# Changes to a minibinder against a nuclear transport factor 2 family protein

Target, a nuclear transport factor 2 family protein: MTTDNGSTDNGSIVRQALAALIATGDVDALASSLSDDFVHHRPDGTRTKADWLADVRAALVPLAGMQVEIRHLLADGDHVMMHSRRRLPGAGPEIAVVDIWRLDDGLIAEAWEIIEPVAEATGHLTWWEPAREGGLG

Starting binder: MRRFTRRDLERFLIYVRNKAPYYRLGKRFLERVLRKSPPSSEAGRMARAILRVFEEAFDRYRREYEEFRRRQQ

Binding was never measured; every structure and outcome here came from computational prediction.

## Step 1: F29->R, A47->M

Given F29->R and A47->M, the model expected greatly diminished binding. Binder F29, on helix 1, had rested against target L74, D76, H79 and M81, while A47, on helix 2, only grazed target L74. The variant could not be placed reliably, but arginine probably suited that partly nonpolar patch poorly. The starting design remained the parent.

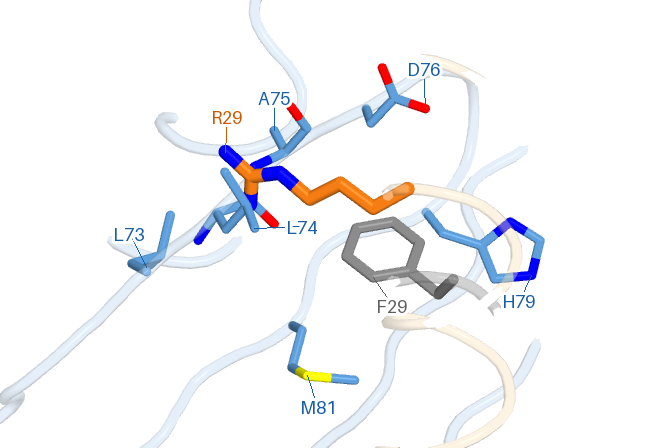
F29->R overlaid on the parent's pose near target L74, D76, H79 and M81, with the old side chain gray, the new orange and target residues blue. These views use one predicted model apiece and draw its polar contacts as dashes; the text follows the consensus of the predictions, so the two can differ.

## Step 2: Y22->D, A47->G

Judged against the parent, this pair reduced predicted binding and was dropped. Binder Y22 had contacted target H41, R42, P43, W112 and I114 and hydrogen-bonded to the R42 backbone. No dependable pose emerged. A short, charged aspartate likely could not cover that surface, and glycine may have loosened helix 2.

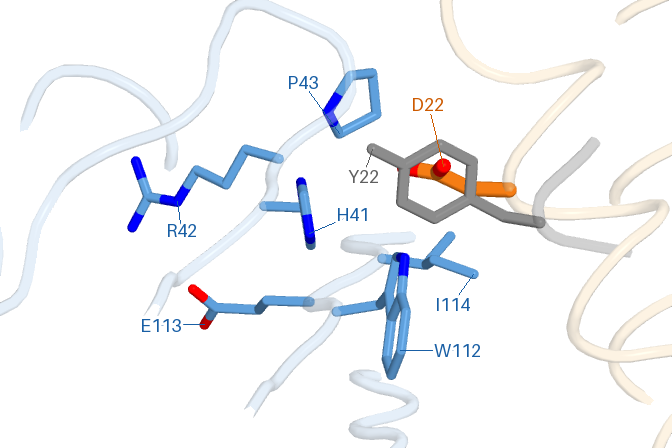
Y22->D beside target R42, P43, W112 and I114.

## Step 3: F12->L, L25->R, F29->H, R32->K

This variant was expected to fall far short of the parent and was discarded. Binder F12 had touched target A121, L25 had met target I100 and W112, and R32 had formed a salt bridge with target D76. Losing binder F29 again was a plausible cause, though the uncertain pose left this open.

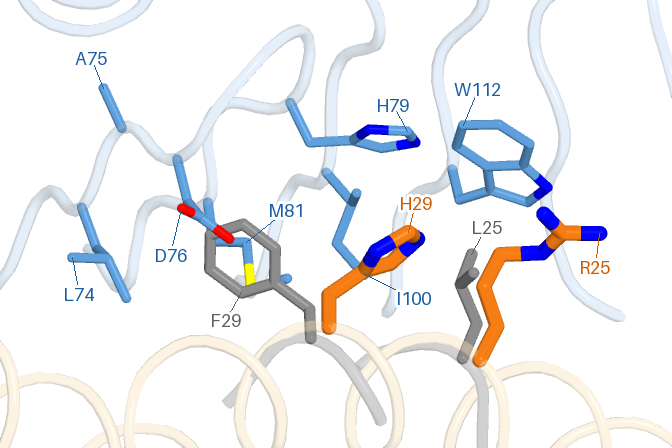
F29->H and L25->R near target L74, M81, I100 and W112.

## Step 4: R2->A, L30->E

The prediction for these changes was poorer binding, so the parent stayed. Alanine could not keep binder R2's salt bridge to target E133, and glutamate put a charge where binder L30 had met target M81. Either could have mattered; the new contacts were unresolved.

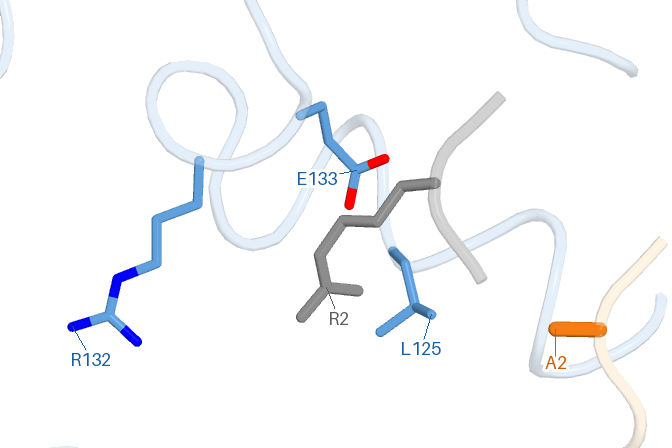
R2->A overlaid on the parent's pose near target R132 and E133.

## Step 5: R2->L, Y23->F, V53->L, R60->E

The model expected weaker binding from this set, which was not kept. The new side chains could form neither binder R2's salt bridge to target E133 nor Y23's hydrogen bond to target E116. Binder V53 had lain against target H83, and R60 had brushed target P117 and V118. Without a trustworthy pose, the cause stayed unclear.

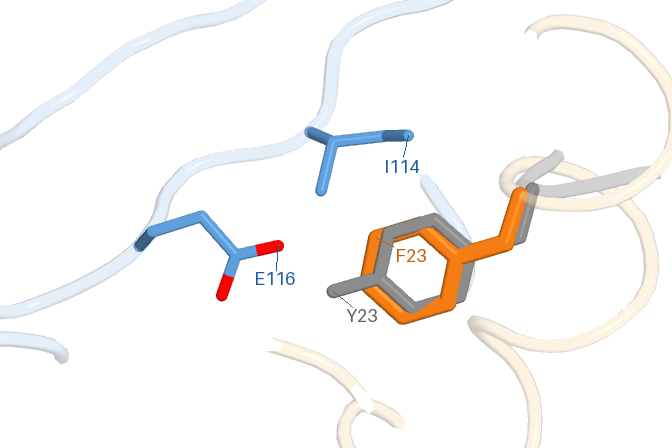
Y23->F beside target I114 and E116.

## Step 6: K19->R, A57->G

Relative to the parent, K19->R and A57->G improved predicted binding, and both were carried forward. Binder R19 kept lysine's contact with target I114 and salt bridge to E116, but not its links to P43 and I115. Binder G57 largely let go of target E116, while binder V53, R60 and Y61 gained packing against target E116, P117 and W128, respectively. Removing the methyl group may have let helix 2 settle closer.

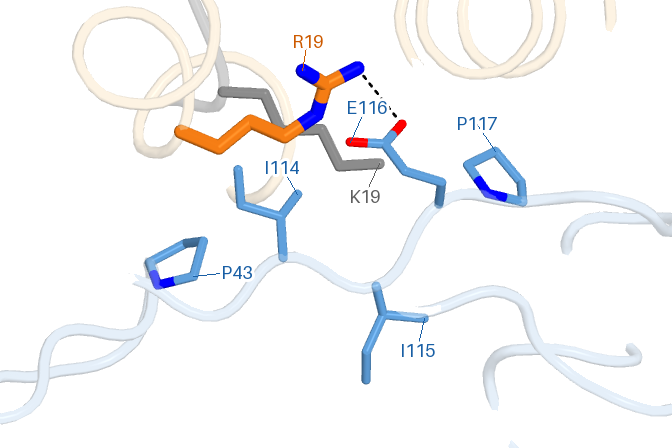
K19->R near target P43, I114, I115 and E116.

## Step 7: N18->L, L30->I, A43->P, F54->D

This variant was predicted to bind far less well than the new parent and was set aside. Binder F54 had nestled among target M81, V98, I114 and E116. Although no pose was convincing, aspartate there would presumably face nonpolar groups and a like charge. Proline at binder position 43 could also have disturbed helix 2.

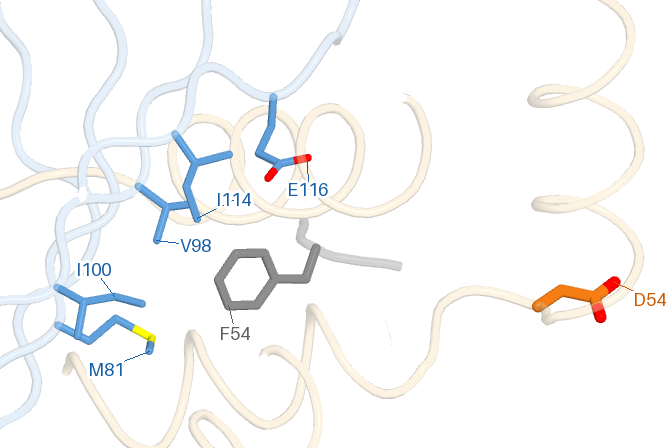
F54->D overlaid on the parent's pose among target M81, V98, I114 and E116.

## Step 8: F12->V, Y15->P

The computed result was much poorer binding, and neither change was kept. Binder F12 had packed against target A121 and W128, and Y15 against target P43 and W128. Their replacements hardly reached the target. Lost aromatic surface and a proline within helix 1 were both likely costs.

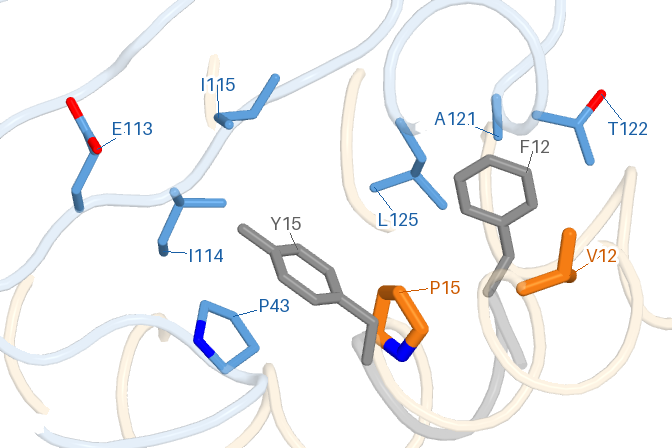
Y15->P and F12->V near target P43, I115, A121 and L125.

## Step 9: R11->H, G26->W, V53->Y, E64->V

Given these changes, the model expected sharply diminished binding, and the parent stood. Binder R11 had paired with target E129, and E64 had hydrogen-bonded to the target A121 backbone. The variant's placement was uncertain, but tryptophan may have crowded the space between binder G26 and target M81 and I100, as might tyrosine near target H83.

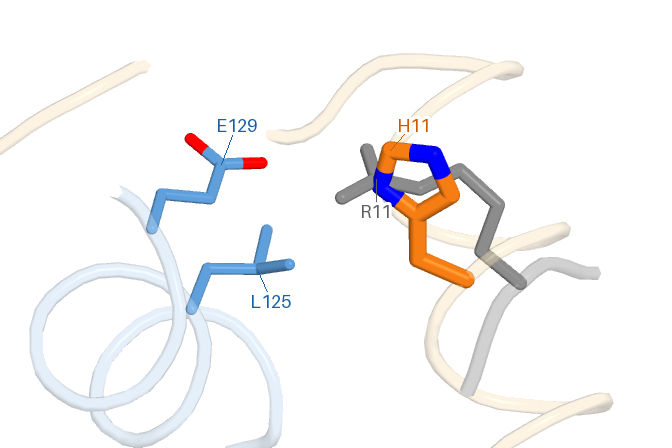
R11->H overlaid on the parent's pose beside target L125 and E129.

## Step 10: D8->E, G57->A

Compared with the parent, this pair lowered predicted binding and was rejected. Binder E8 touched target L125, as D8 had. Restored A57 met target E116 again, and the packing gained by binder V53, R60 and Y61 in step 6 disappeared. This reversal suggested that glycine helped, although it was never tested alone.

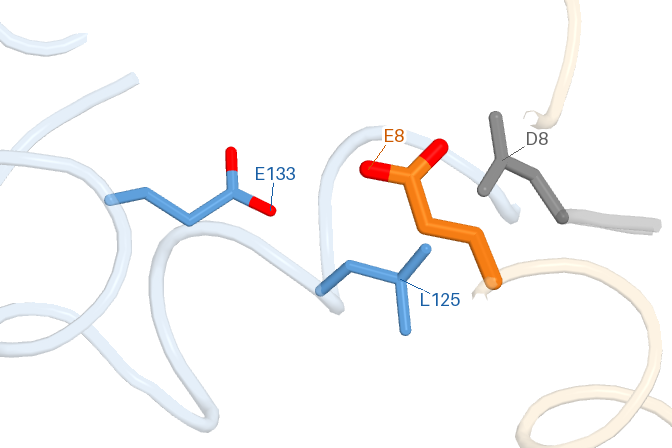
D8->E near target L125 and E133.

## Step 11: A43->V, M46->K, I50->A, R60->K

The variant was expected to trail the parent by a wide margin and was abandoned. Binder M46 and I50 had together covered target H72, L74 and M81, while R60 had lain on target P117 and V118. No reliable pose was found. Adding charge and removing bulk at the first patch may have spoiled its packing.

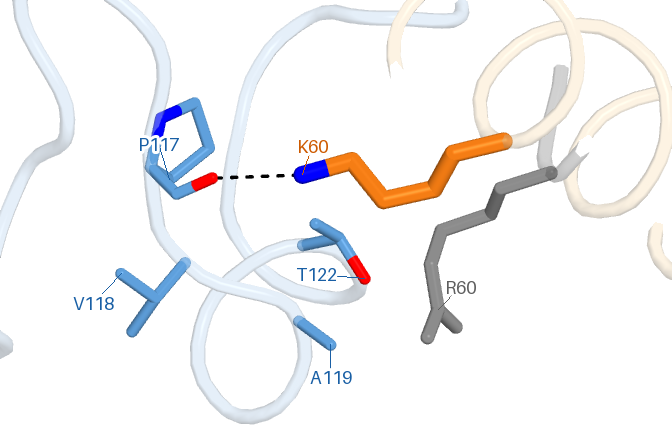
R60->K beside target P117, V118 and A119.

## Step 12: M46->A, E64->L

The net prediction for M46->A and E64->L was improved binding, making this the parent. Binder A46 still reached target H72 and L74, so methionine's length seemed unnecessary. Binder L64 gave up glutamate's hydrogen bond but kept contact with target E120 and A121 and added P117. Placing a nonpolar group rather than an acid beside target E120 plausibly helped.

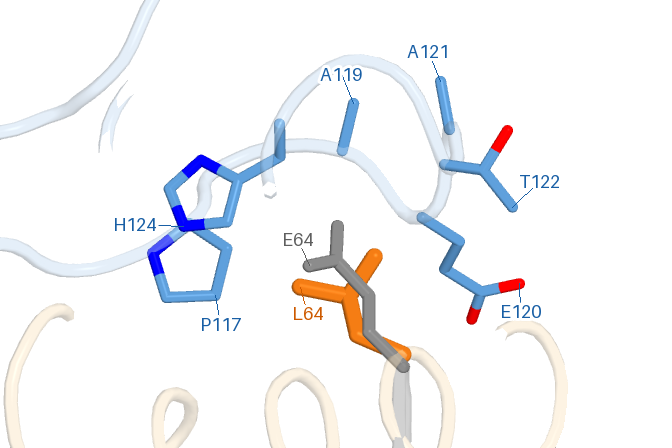
E64->L near target P117, E120 and A121, with the old binder overlaid on the new pose.

## Step 13: N18->R, Y22->L, L25->R, F68->M

The model expected stronger binding from this set, which was adopted. Binder R18 and L22 lost their predecessors' hydrogen bonds to the target backbone but retained most of the packing. R25 still lay against target I100 and W112, perhaps through its aliphatic stem, so this change from step 3 was tolerable here. Binder M68 reached target W128, whereas F68 had lacked a steady contact. Binder F4 and R11 also gained contacts with target W128, a possible source of the improvement.

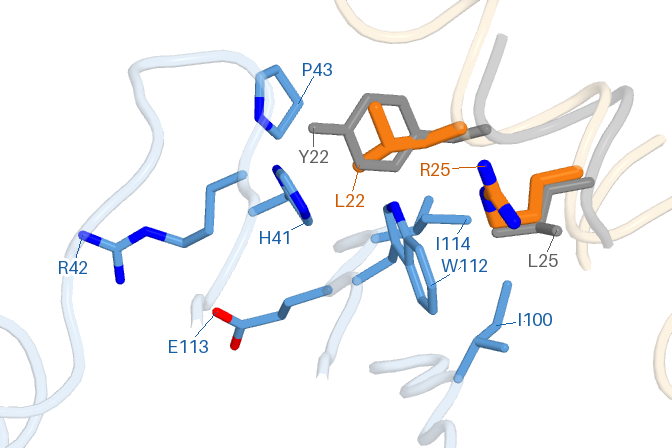
Y22->L and L25->R near target P43, I100, W112 and I114.

## Step 14: F29->V, R32->L, I50->V, E67->M

Against the parent, these changes greatly weakened modelled binding and were dropped. Binder V29 lost target L74 and D76, L32 forfeited the salt bridge to target D76, and M67 left target T122 and L125. Binder V50 kept all of isoleucine's partners, making it a less likely cause.

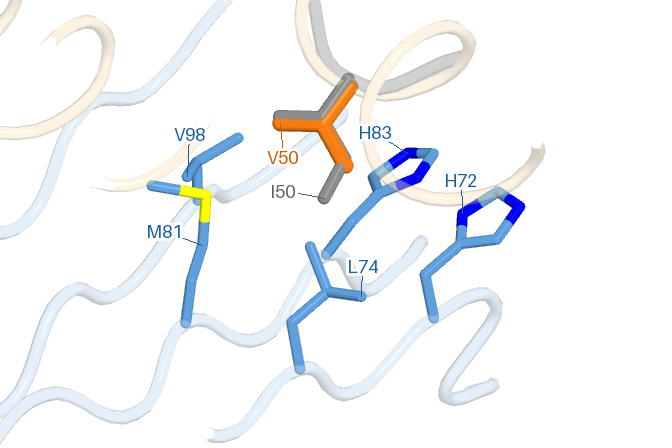
I50->V among target H72, M81, H83 and V98.

## Step 15: F4->Y, R11->I, A47->K, F54->M

This variant was expected to bind far more weakly than the parent, which was retained. The pose shifted. Binder Y4 lost most of phenylalanine's packing, and I11 lacked arginine's hydrogen bond to the target W128 backbone. Binder M54 held target V98 but lost I114 and E116, hinting that the ring filled this site better.

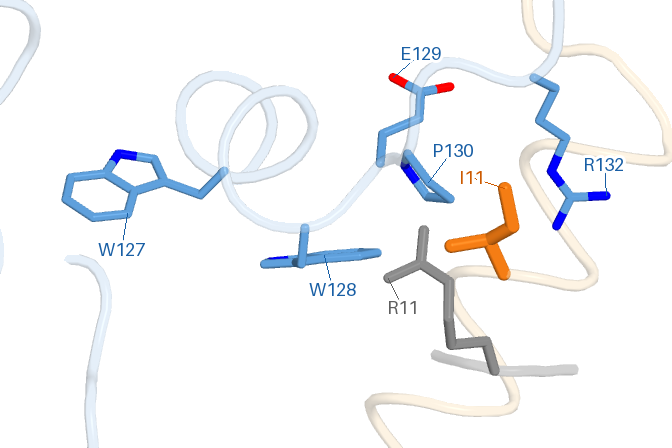
R11->I beside target W128, E129 and P130.

## Step 16: I14->E, Y23->V, V33->I, R35->A

The predicted outcome was better binding, and the changes were kept. Binder V23 packed against target I114, which Y23 had only skimmed, while I33 touched target D76 as V33 had. Binder positions 14 and 35 made no steady contact before or after, and some contacts with target W128 and E129 were lost. The interface did not clearly explain the gain.

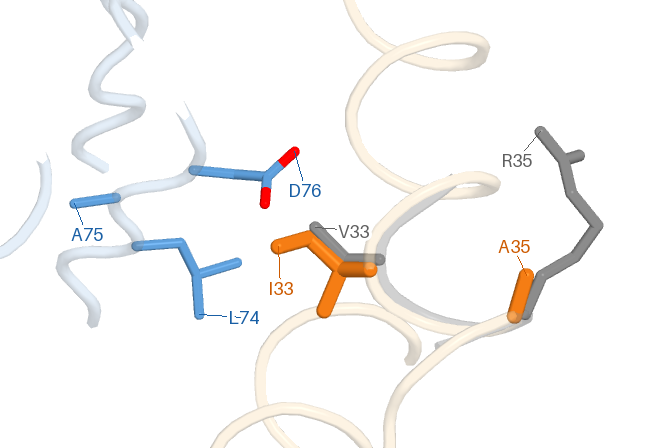
V33->I and R35->A with target L74, A75 and D76.

## What the target wants from a binder

The step 16 variant was the best overall, with predicted binding far better than the start's. It carried I14->E, N18->R, K19->R, Y22->L, Y23->V, L25->R, V33->I, R35->A, M46->A, A57->G, E64->L and F68->M.

Final binder: MRRFTRRDLERFLEYVRRRAPLVRRGKRFLERILAKSPPSSEAGRAARAILRVFEEGFDRYRRLYEEMRRRQQ

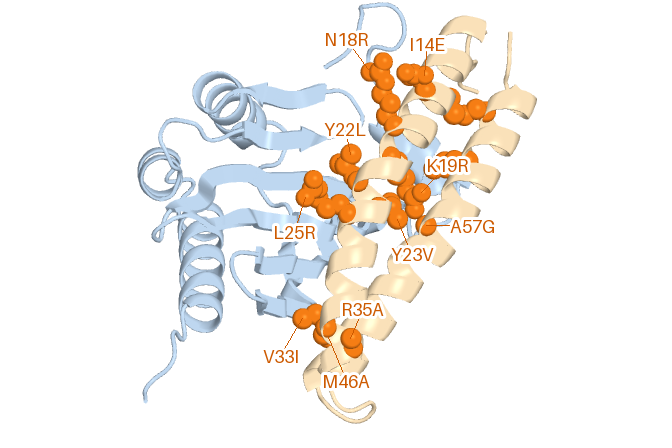
The final complex, with the target pale blue, the binder pale orange and side chains differing from the start as orange spheres.

Because changes always came in groups, preferences at single positions remained inferences. The predictions favored nonpolar packing on the target's strands: binder F29 on target L74, H79 and M81, I50 on target M81, H83 and V98, and F54 on target V98 and I114. Leucine or tyrosine at binder position 22 covered target P43, W112 and I114, with aromatic binder Y15 also on P43. Around this core, they favored basic side chains facing acids, with binder R19 at target E116 and binder R32 and K36 at target D76. Along helix 2, alanine sufficed at 46, glycine appeared preferable at 57, and leucine at 64 suited target P117 and A121.

The predictions disfavored variants with acids at binder positions 22, 30 or 54, replacements for F29 or F54, a bulky residue at 26, or prolines introduced into the helices. Several hydrogen bonds to the target backbone appeared expendable where packing was preserved.